A minibinder against an AraC effector-binding domain, mutant by mutant

The surface this binder covered was a mix of helices, strands and proline-rich loops, with nonpolar patches set among charged side chains. It belongs to an AraC effector-binding domain-containing protein from the Terrabacteria group. The binder, a helical miniprotein of 76 residues, laid its first helix across this surface, with its second and third helices adding contacts alongside.

Target sequence: MTNEPRVADRPSTAYVAVTRSVPMSGLAGVADEIPRVIQQADRLGLAPAGPPFFRYVVIDMARELVVEAGVPLAEIVPTGTDLGDLEAGVLPAGRYATVVHTGHPDTLEGATGRLLRWAADAGLSFDVRPSDRGDVWGCRLESYLTDPRVEPDLSRWETELAFRLADDPS

Starting binder sequence: GDELLARYAAAFIVASARSFRVLMEDNDLELFEYYLRQLPKHVEEEITRSFVRSMVEKVDSDRHPEFKEKLLEVLR

Predicted complex (target, then binder):
């Protein structure tokens, strides 16, 4: 049974990541850096608190994406930690439109479109603003839940999509 | 631990699927082949072959024969 989209409250979550500006054709190269992010976190004593993710920070359909690839952490990274070229931050608390998609990786673009459409049909507004560089998202997450060693059937892979909604106007 | 690192391969496959679609549309065989050759370095052979097999099924031989041939080379 396919999971249905829903709205969920999510807490602030610390994370560590690399940030890259790439065309969509370069995303595999960004994913390739995730093991280094995990290994560096381990070296620094930073405890992971969830699966690896892509965070789409800026989406420019015609040019480039600004993407963070990383892992959530159990605690905020202490000020002054030498992260090298990694960045630390906090995934913002708030309401998120979310779904756990089950399906082959090739179906994920369709699942993304369905979540966006679902939210629009429900009258929800995303935390996103246009800019000269493209659409700037408050927090647009794609988290990889499946361990391929346990589940080699790609059609059964699970990917969580979580897109932060705009705060309610006062 | 080892589960977190194993899940990286899922991220890599998802990113690769997106990259491959765009690279075929842009007719960038060189970069397509580069990322295709990265798969075995990051993804177990069974998963790599399953993913590549699914791509072969989706690629139009009349439109992208060179890309399909690169995919088929992985399956040999």
């Amino acid at each position: 049974m396919t999971n249905e989209p829903r709205v969920a409250d999510r807490p602030s979550t610390a994370y560590v990541a690399v940030t890259r500006s790439v065309p969509m054709s370069g995303l595999a190269g960004v994913a390739d850096e995730i093991p280094r992010v995990i290994q560096q976190a381990d070296r620094l004593g930073l405890a992971p608190a969830g699966p690896p993710f892509f965070r789409y920070v800026v989406i420019d359909m015609a040019r480039e994406l600004v993407v963070e690839a990383g892992v959530p952490l159990a605690e905020i990274v202490p000020t002054g930690t030498d992260l090298g070229d990694l960045e630390a931050g906090v995934l913002p608390a708030g309401r998120y439109a979310t779904v756990v998609h089950t399906g082959h990786p090739d179906t994920l673009e369709g699942a993304t479109g369905r979540l966006l459409r679902w939210a629009a049909d429900a009258g929800l507004s995303f935390d996103v603003r246009p800019s000269d560089r493209g659409d700037v998202w408050g927090c647009r997450l794609e988290s990889y839940l499946t361990d391929p060693r346990v589940e080699p059937d790609l059609s059964r892979w699970e990917t969580e999509l979580a897109f932060r909604l705009a705060d309610d106007p006062s | 631990g080892d589960e977190l690192l194993a899940r990286y391969a899922a991220a890599f496959i998802v990113a690769s699927a997106r990259s491959f679609r765009v690279l075929m549309e842009d007719n960038d065989l060189e970069l397509f082949e580069y990322y295709l050759r990265q798969l075995p370095k990051h993804v177990e052979e069974e998963i790599t072959r399953s993913f590549v097999r699914s791509m072969v099924e989706k690629v139009d031989s009349d439109r992208h024969p060179e890309f399909k041939e690169k995919l088929l080379e992985v399956l040999r």

All structures and outcomes here were computed, so each verdict reflects a prediction and not an assay. A script chose the mutations, and each mutant was built on and compared with the template, meaning the best design up to that point.

Taken alone, K58R gave a mutant predicted to bind about as tightly as the template. The lysine, on the binder's third helix, had formed a salt bridge with the target's D106. Arginine kept that bridge and also reached the target's H104, while the same helix lost contacts with the target's P152 and L154. Either positive side chain seemed to suit this acidic partner, and the template kept its lysine.

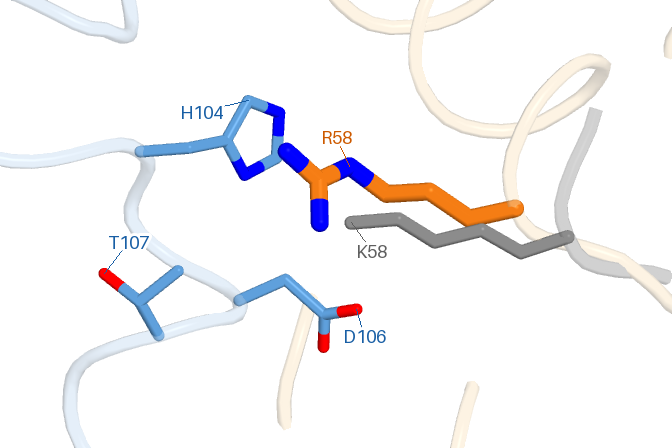
K58R beside the target's H104, D106 and T107, with the old side chain in gray, the new one in orange and target residues in blue. Only one of the repeated predictions is pictured each time, with dashes for its possible hydrogen bonds; the text follows the consensus of the predictions, so the two can differ.

The double mutant R18Y and L23K was predicted to bind far less strongly than the template. On the binder's first helix, R18 had rested against the target's M24 and L27, hydrogen-bonded to Y56 and formed a salt bridge with E142. Tyrosine still touched M24 and L27 and made a hydrogen bond to E142, but the charge pairing and the bond to Y56 were gone. Lysine at binder position 23 only grazed the target's S25, where leucine had made firm contact. The lost salt bridge was a plausible cause, though the two mutations were not tested separately. Both were dropped.

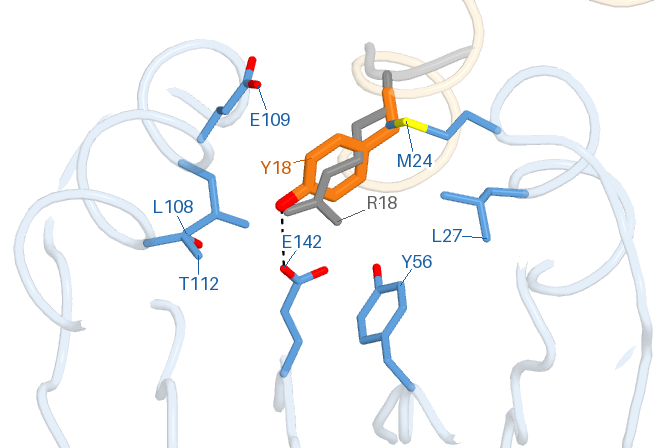
R18Y with the target's M24, L27, Y56 and E142 among the surrounding residues.

When S19H was made, the binder's predicted affinity slipped. This first-helix serine had hydrogen-bonded to the target's backbone at M24, S25 and A28. Histidine kept only the bond to S25, and the binder's I13, R18 and L23 each lost a contact. A ring may have been too bulky so close to the target's main chain, and the serine stayed.

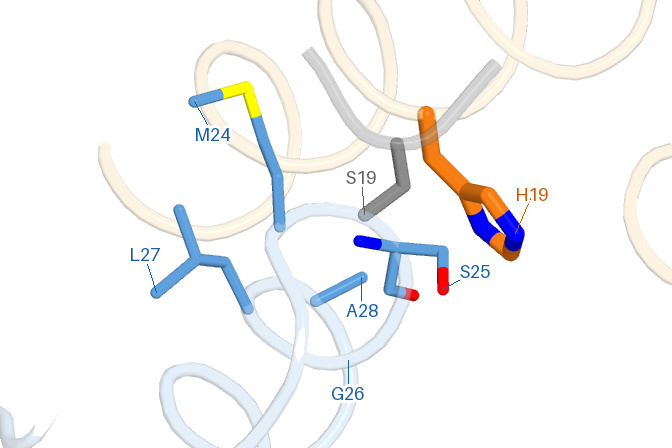
S19H beside the target's stretch from M24 to A28.

In the E3Y mutant, the modelled interaction with the target was preserved. The glutamate, near the start of the binder's first helix, had only brushed the target's D147 and R149, and tyrosine found no consistent partner. Small gains and losses elsewhere appeared to even out. The position seemed peripheral, and the mutation was not kept.

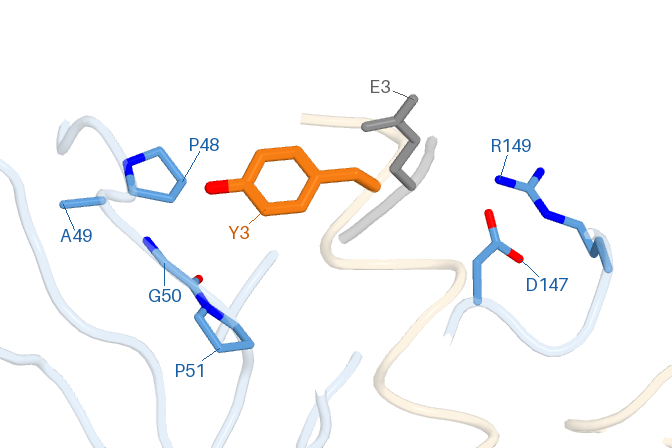
E3Y with the target's P48 to P51, D147 and R149.

For V22D, the computed verdict was a loss of binding strength. The valine, late in the binder's first helix, had sat against the target's M24 and S25, whereas aspartate touched only M24. The binder gained contacts with the target's P105 and D106, but its R18 came away from L27. A charged group was probably a poor replacement for a nonpolar one beside a methionine, and valine was retained.

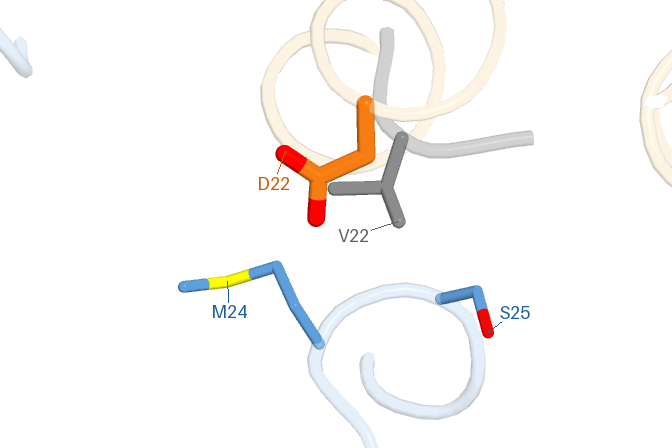
V22D next to the target's M24 and S25.

On its own, S19A yielded a binder expected to hold the target about as tightly as the template did. Alanine stayed against the target's S25 but made none of the serine's hydrogen bonds to the target backbone. Those bonds therefore looked dispensable, and the contrast with histidine suggested that small size mattered more here. With no gain to keep, the template was unchanged.

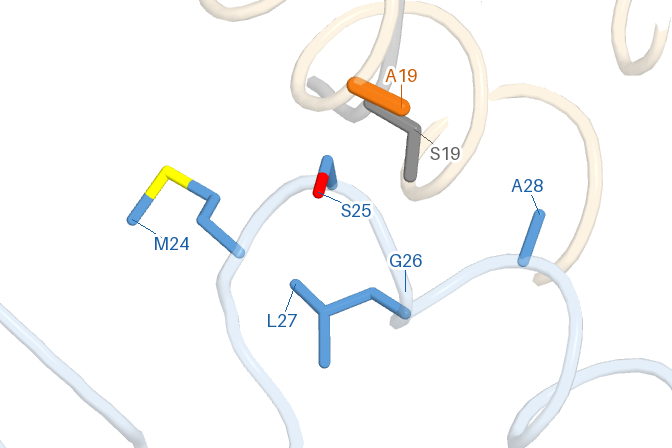
S19A alongside the target's M24, S25, G26, L27 and A28.

The F12H mutant seemed, in the prediction, to bind about as strongly as the template. Phenylalanine on the binder's first helix had covered the target's A28, A31 and D32. Histidine let go of A28 but added a hydrogen bond to D32. Trading nonpolar contact for a polar bond was apparently an even exchange on this partly acidic patch, and phenylalanine remained.

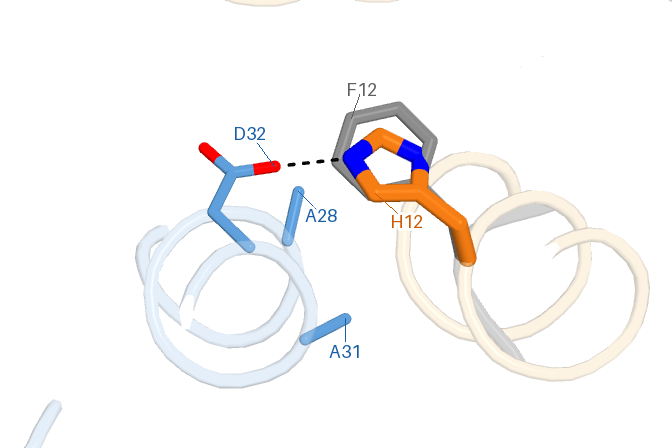
F12H facing the target's A28, A31 and D32.

With S19I, predicted affinity fell. Like alanine, isoleucine touched the target's S25 without the serine's backbone hydrogen bonds. This time, however, the binder's A15 also lost the target's F54, and its V22 lost M24. Since alanine had been tolerated while histidine and isoleucine had not, the likeliest explanation was that a larger side chain disturbed the seating of the helix. The mutation was discarded.

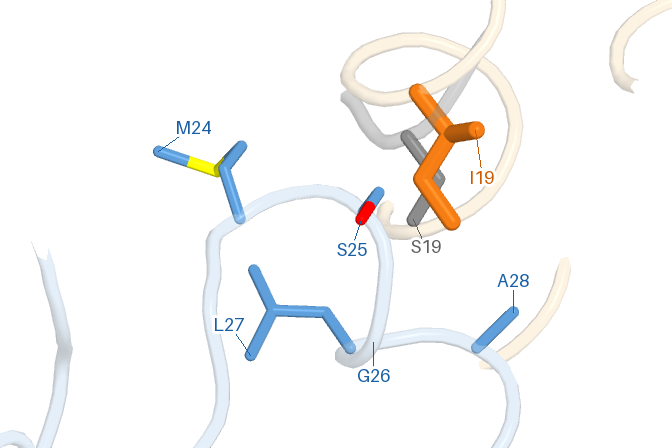
S19I set against the target's residues M24 through A28.

In the mutant combining Y8L and F51L, the modelled interaction was greatly weakened. Y8, on the binder's first helix, had lain along the target's A31, D32, I34 and P35, with a hydrogen bond to D32. Leucine kept I34 and P35 and picked up I38 and P52, but lost A31 and D32 entirely. On the third helix, leucine at position 51 touched the target's L154 just as phenylalanine had. The contacts changed more at position 8, but either lost ring could have contributed. Neither mutation went forward.

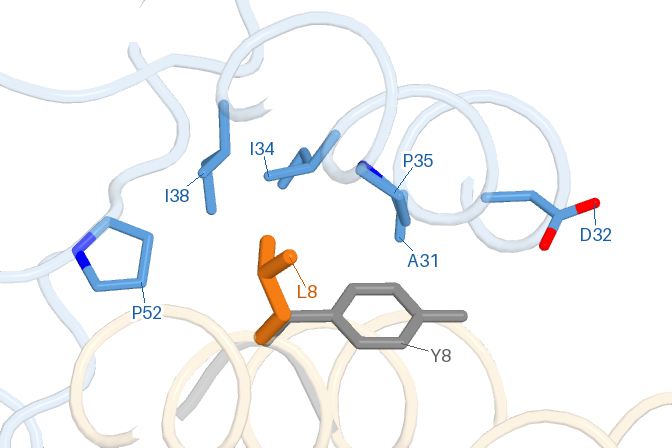
Y8L among the target's A31, D32, I34, P35, I38 and P52.

For I47F together with F51W, the predicted effect on binding was strongly destabilizing. Both positions lay on the binder's third helix, and both kept their target partners: P148, P152, L154 and W157 for position 47, and L154 for position 51. Elsewhere, the binder's E46 lost the target's P152, and its Y35 gained a hydrogen bond to the backbone of S25. These shifts did not explain so large a drop. Enlarging two neighboring side chains may have crowded the helix, and the pair was set aside.

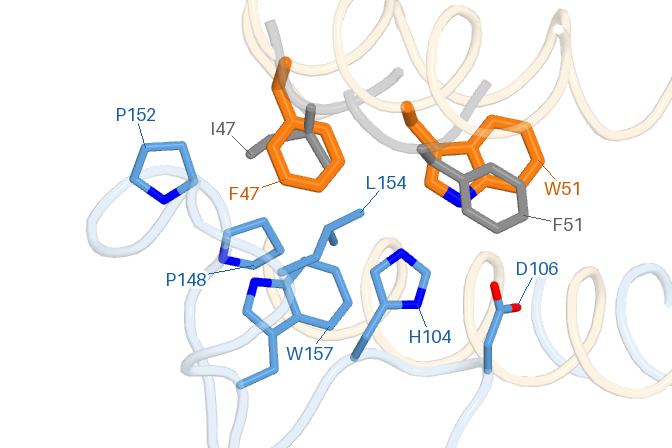
I47F and F51W with nearby target residues, including P148, P152, L154 and W157.

By itself, A6G produced a mutant predicted to bind more tightly than the template. The alanine, early in the binder's first helix, had pressed against the target's R149, while glycine only skimmed the loop from D147 to R149. Meanwhile the binder's D2 formed a salt bridge with R149, and its A9 met P148. Glycine usually costs a helix some stability, but removing the methyl group may have let this loop settle closer. This mutant became the template.

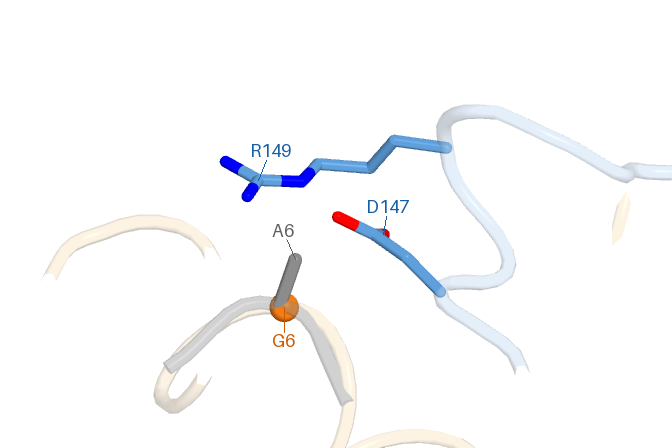
A6G near the target's D147 and R149.

The mutant carrying R7Q and I47V appeared in the model to bind more strongly than the new template. On the binder's first helix, glutamine preserved the arginine's hydrogen bond to the backbone of the target's L145, along with contacts to P52 and D147, and exchanged T146 for P51. On the third helix, valine stayed against the target's P148, P152 and W157 but no longer reached L154. Shorter side chains may have fitted these loops more comfortably, although neither mutation could be credited alone. Both were carried into the template.

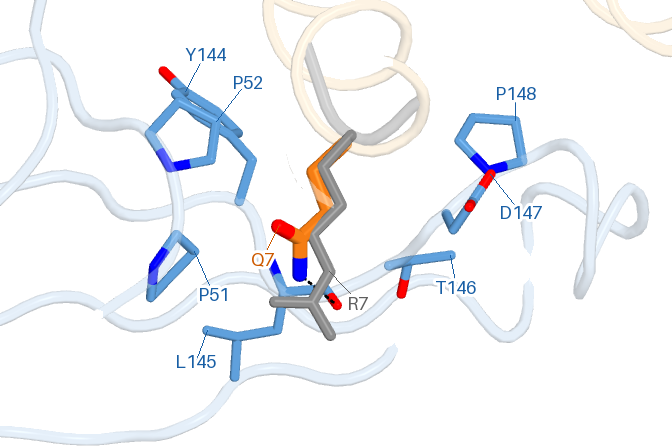
R7Q with the target's P51, P52 and Y144 to P148.

Once Y35W was introduced, predicted affinity climbed. The tyrosine, on the binder's second helix, had rested on the target's A28 and G29. Tryptophan kept both and extended to D32, while the binder's V47 lost contact with P148. Alanine and glycine leave a helix surface fairly flat and exposed, which the broader ring probably covered better. The mutation joined the template.

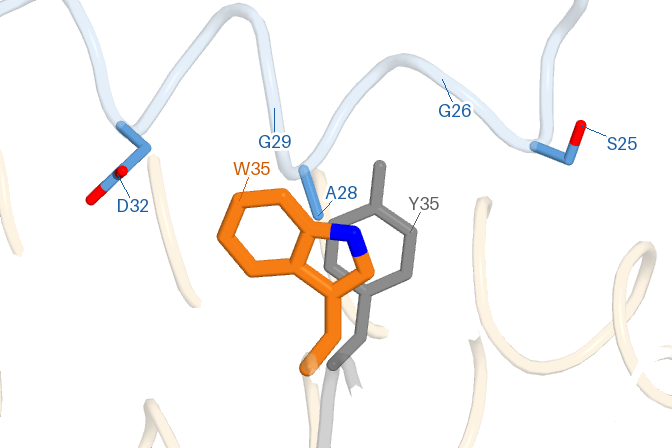
Y35W by the target's S25, G26, A28, G29 and D32.

In the L5Y mutant, the computed interaction held at about the template's level. Leucine on the binder's first helix had touched the target's I38, and tyrosine added P48. However, the binder's L4 lost the target's P51 and V71, and its Q7 shifted from P51 toward Y144 and T146. The larger ring seemed to redistribute contacts without improving the fit, so leucine stayed.

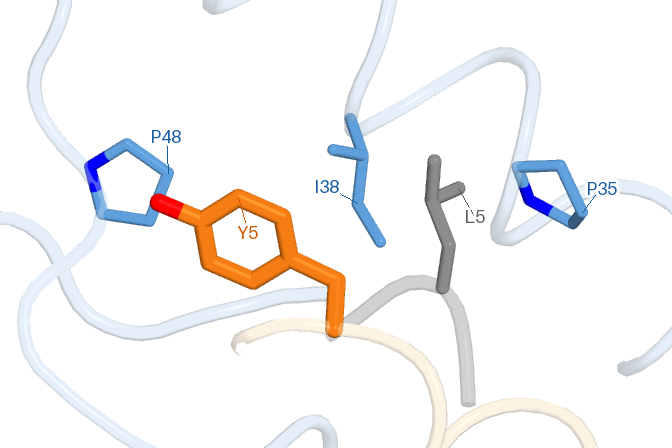
L5Y beside the target's P35, I38 and P48.

For A10M, the predicted verdict was neutral for binding. This first-helix alanine had touched the target's P148 and W157, and methionine reached further to Y144, T146 and T159. The binder's V47 regained P148, while its F12 lost A28. There was apparently room for a longer side chain, but the wider contact brought no clear benefit, perhaps because ordering a flexible methionine has a cost. It was not kept.

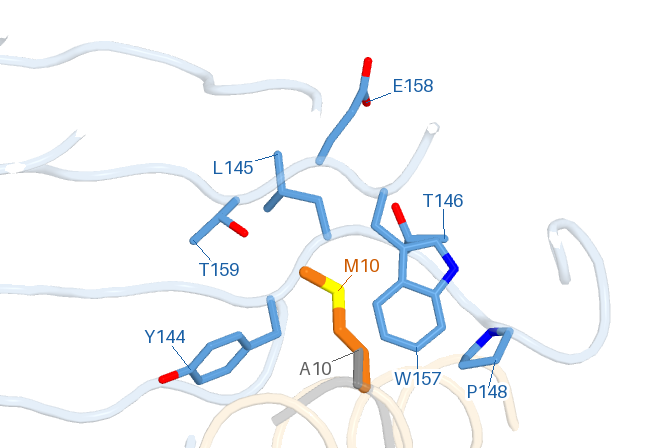
A10M among target residues including Y144, T146, P148, W157 and T159.

The best design overall was the template carrying A6G, R7Q, Y35W and I47V. It was predicted to bind far better than the starting design, with a confidently modelled interface.

Final binder sequence: GDELLGQYAAAFIVASARSFRVLMEDNDLELFEYWLRQLPKHVEEEVTRSFVRSMVEKVDSDRHPEFKEKLLEVLR

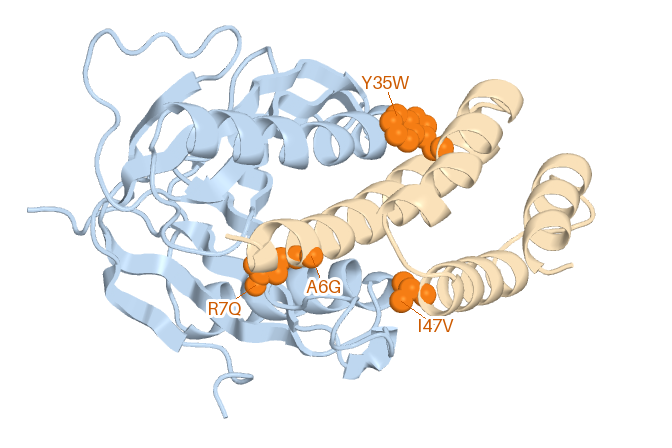
The final complex, with the target in pale blue, the binder in pale orange and the side chains that differ from the start as orange spheres.

For this target, the predictions favored a first helix that carried most of the interface through nonpolar side chains. The binder's L4, L5 and Y8 covered the target's patch around I34, P35 and I38, while A11, V14 and A15 met Y144, L108 and F54. Position 19 needed a small residue, serine or alanine, and position 22 did better with valine than with aspartate. Near the target's loop from L145 to R149, the models preferred glycine at binder position 6, and glutamine at 7 in combination with valine at 47. Tryptophan at binder position 35 suited the flat surface at the target's A28 and G29.

Among the charged contacts, the predictions supported keeping the binder's R18 opposite the target's E142 and Y56, and either lysine or arginine at position 58 opposite D106. The binder's E25 and D26 also paired with the target's R63 in the final model, though neither was varied. The changes to avoid, by the same predictions, were bulk at position 19, an acid at 22, and the combinations R18Y with L23K, Y8L with F51L, and I47F with F51W. Larger side chains at positions 3, 5 and 10 were tolerated but offered no predicted gain.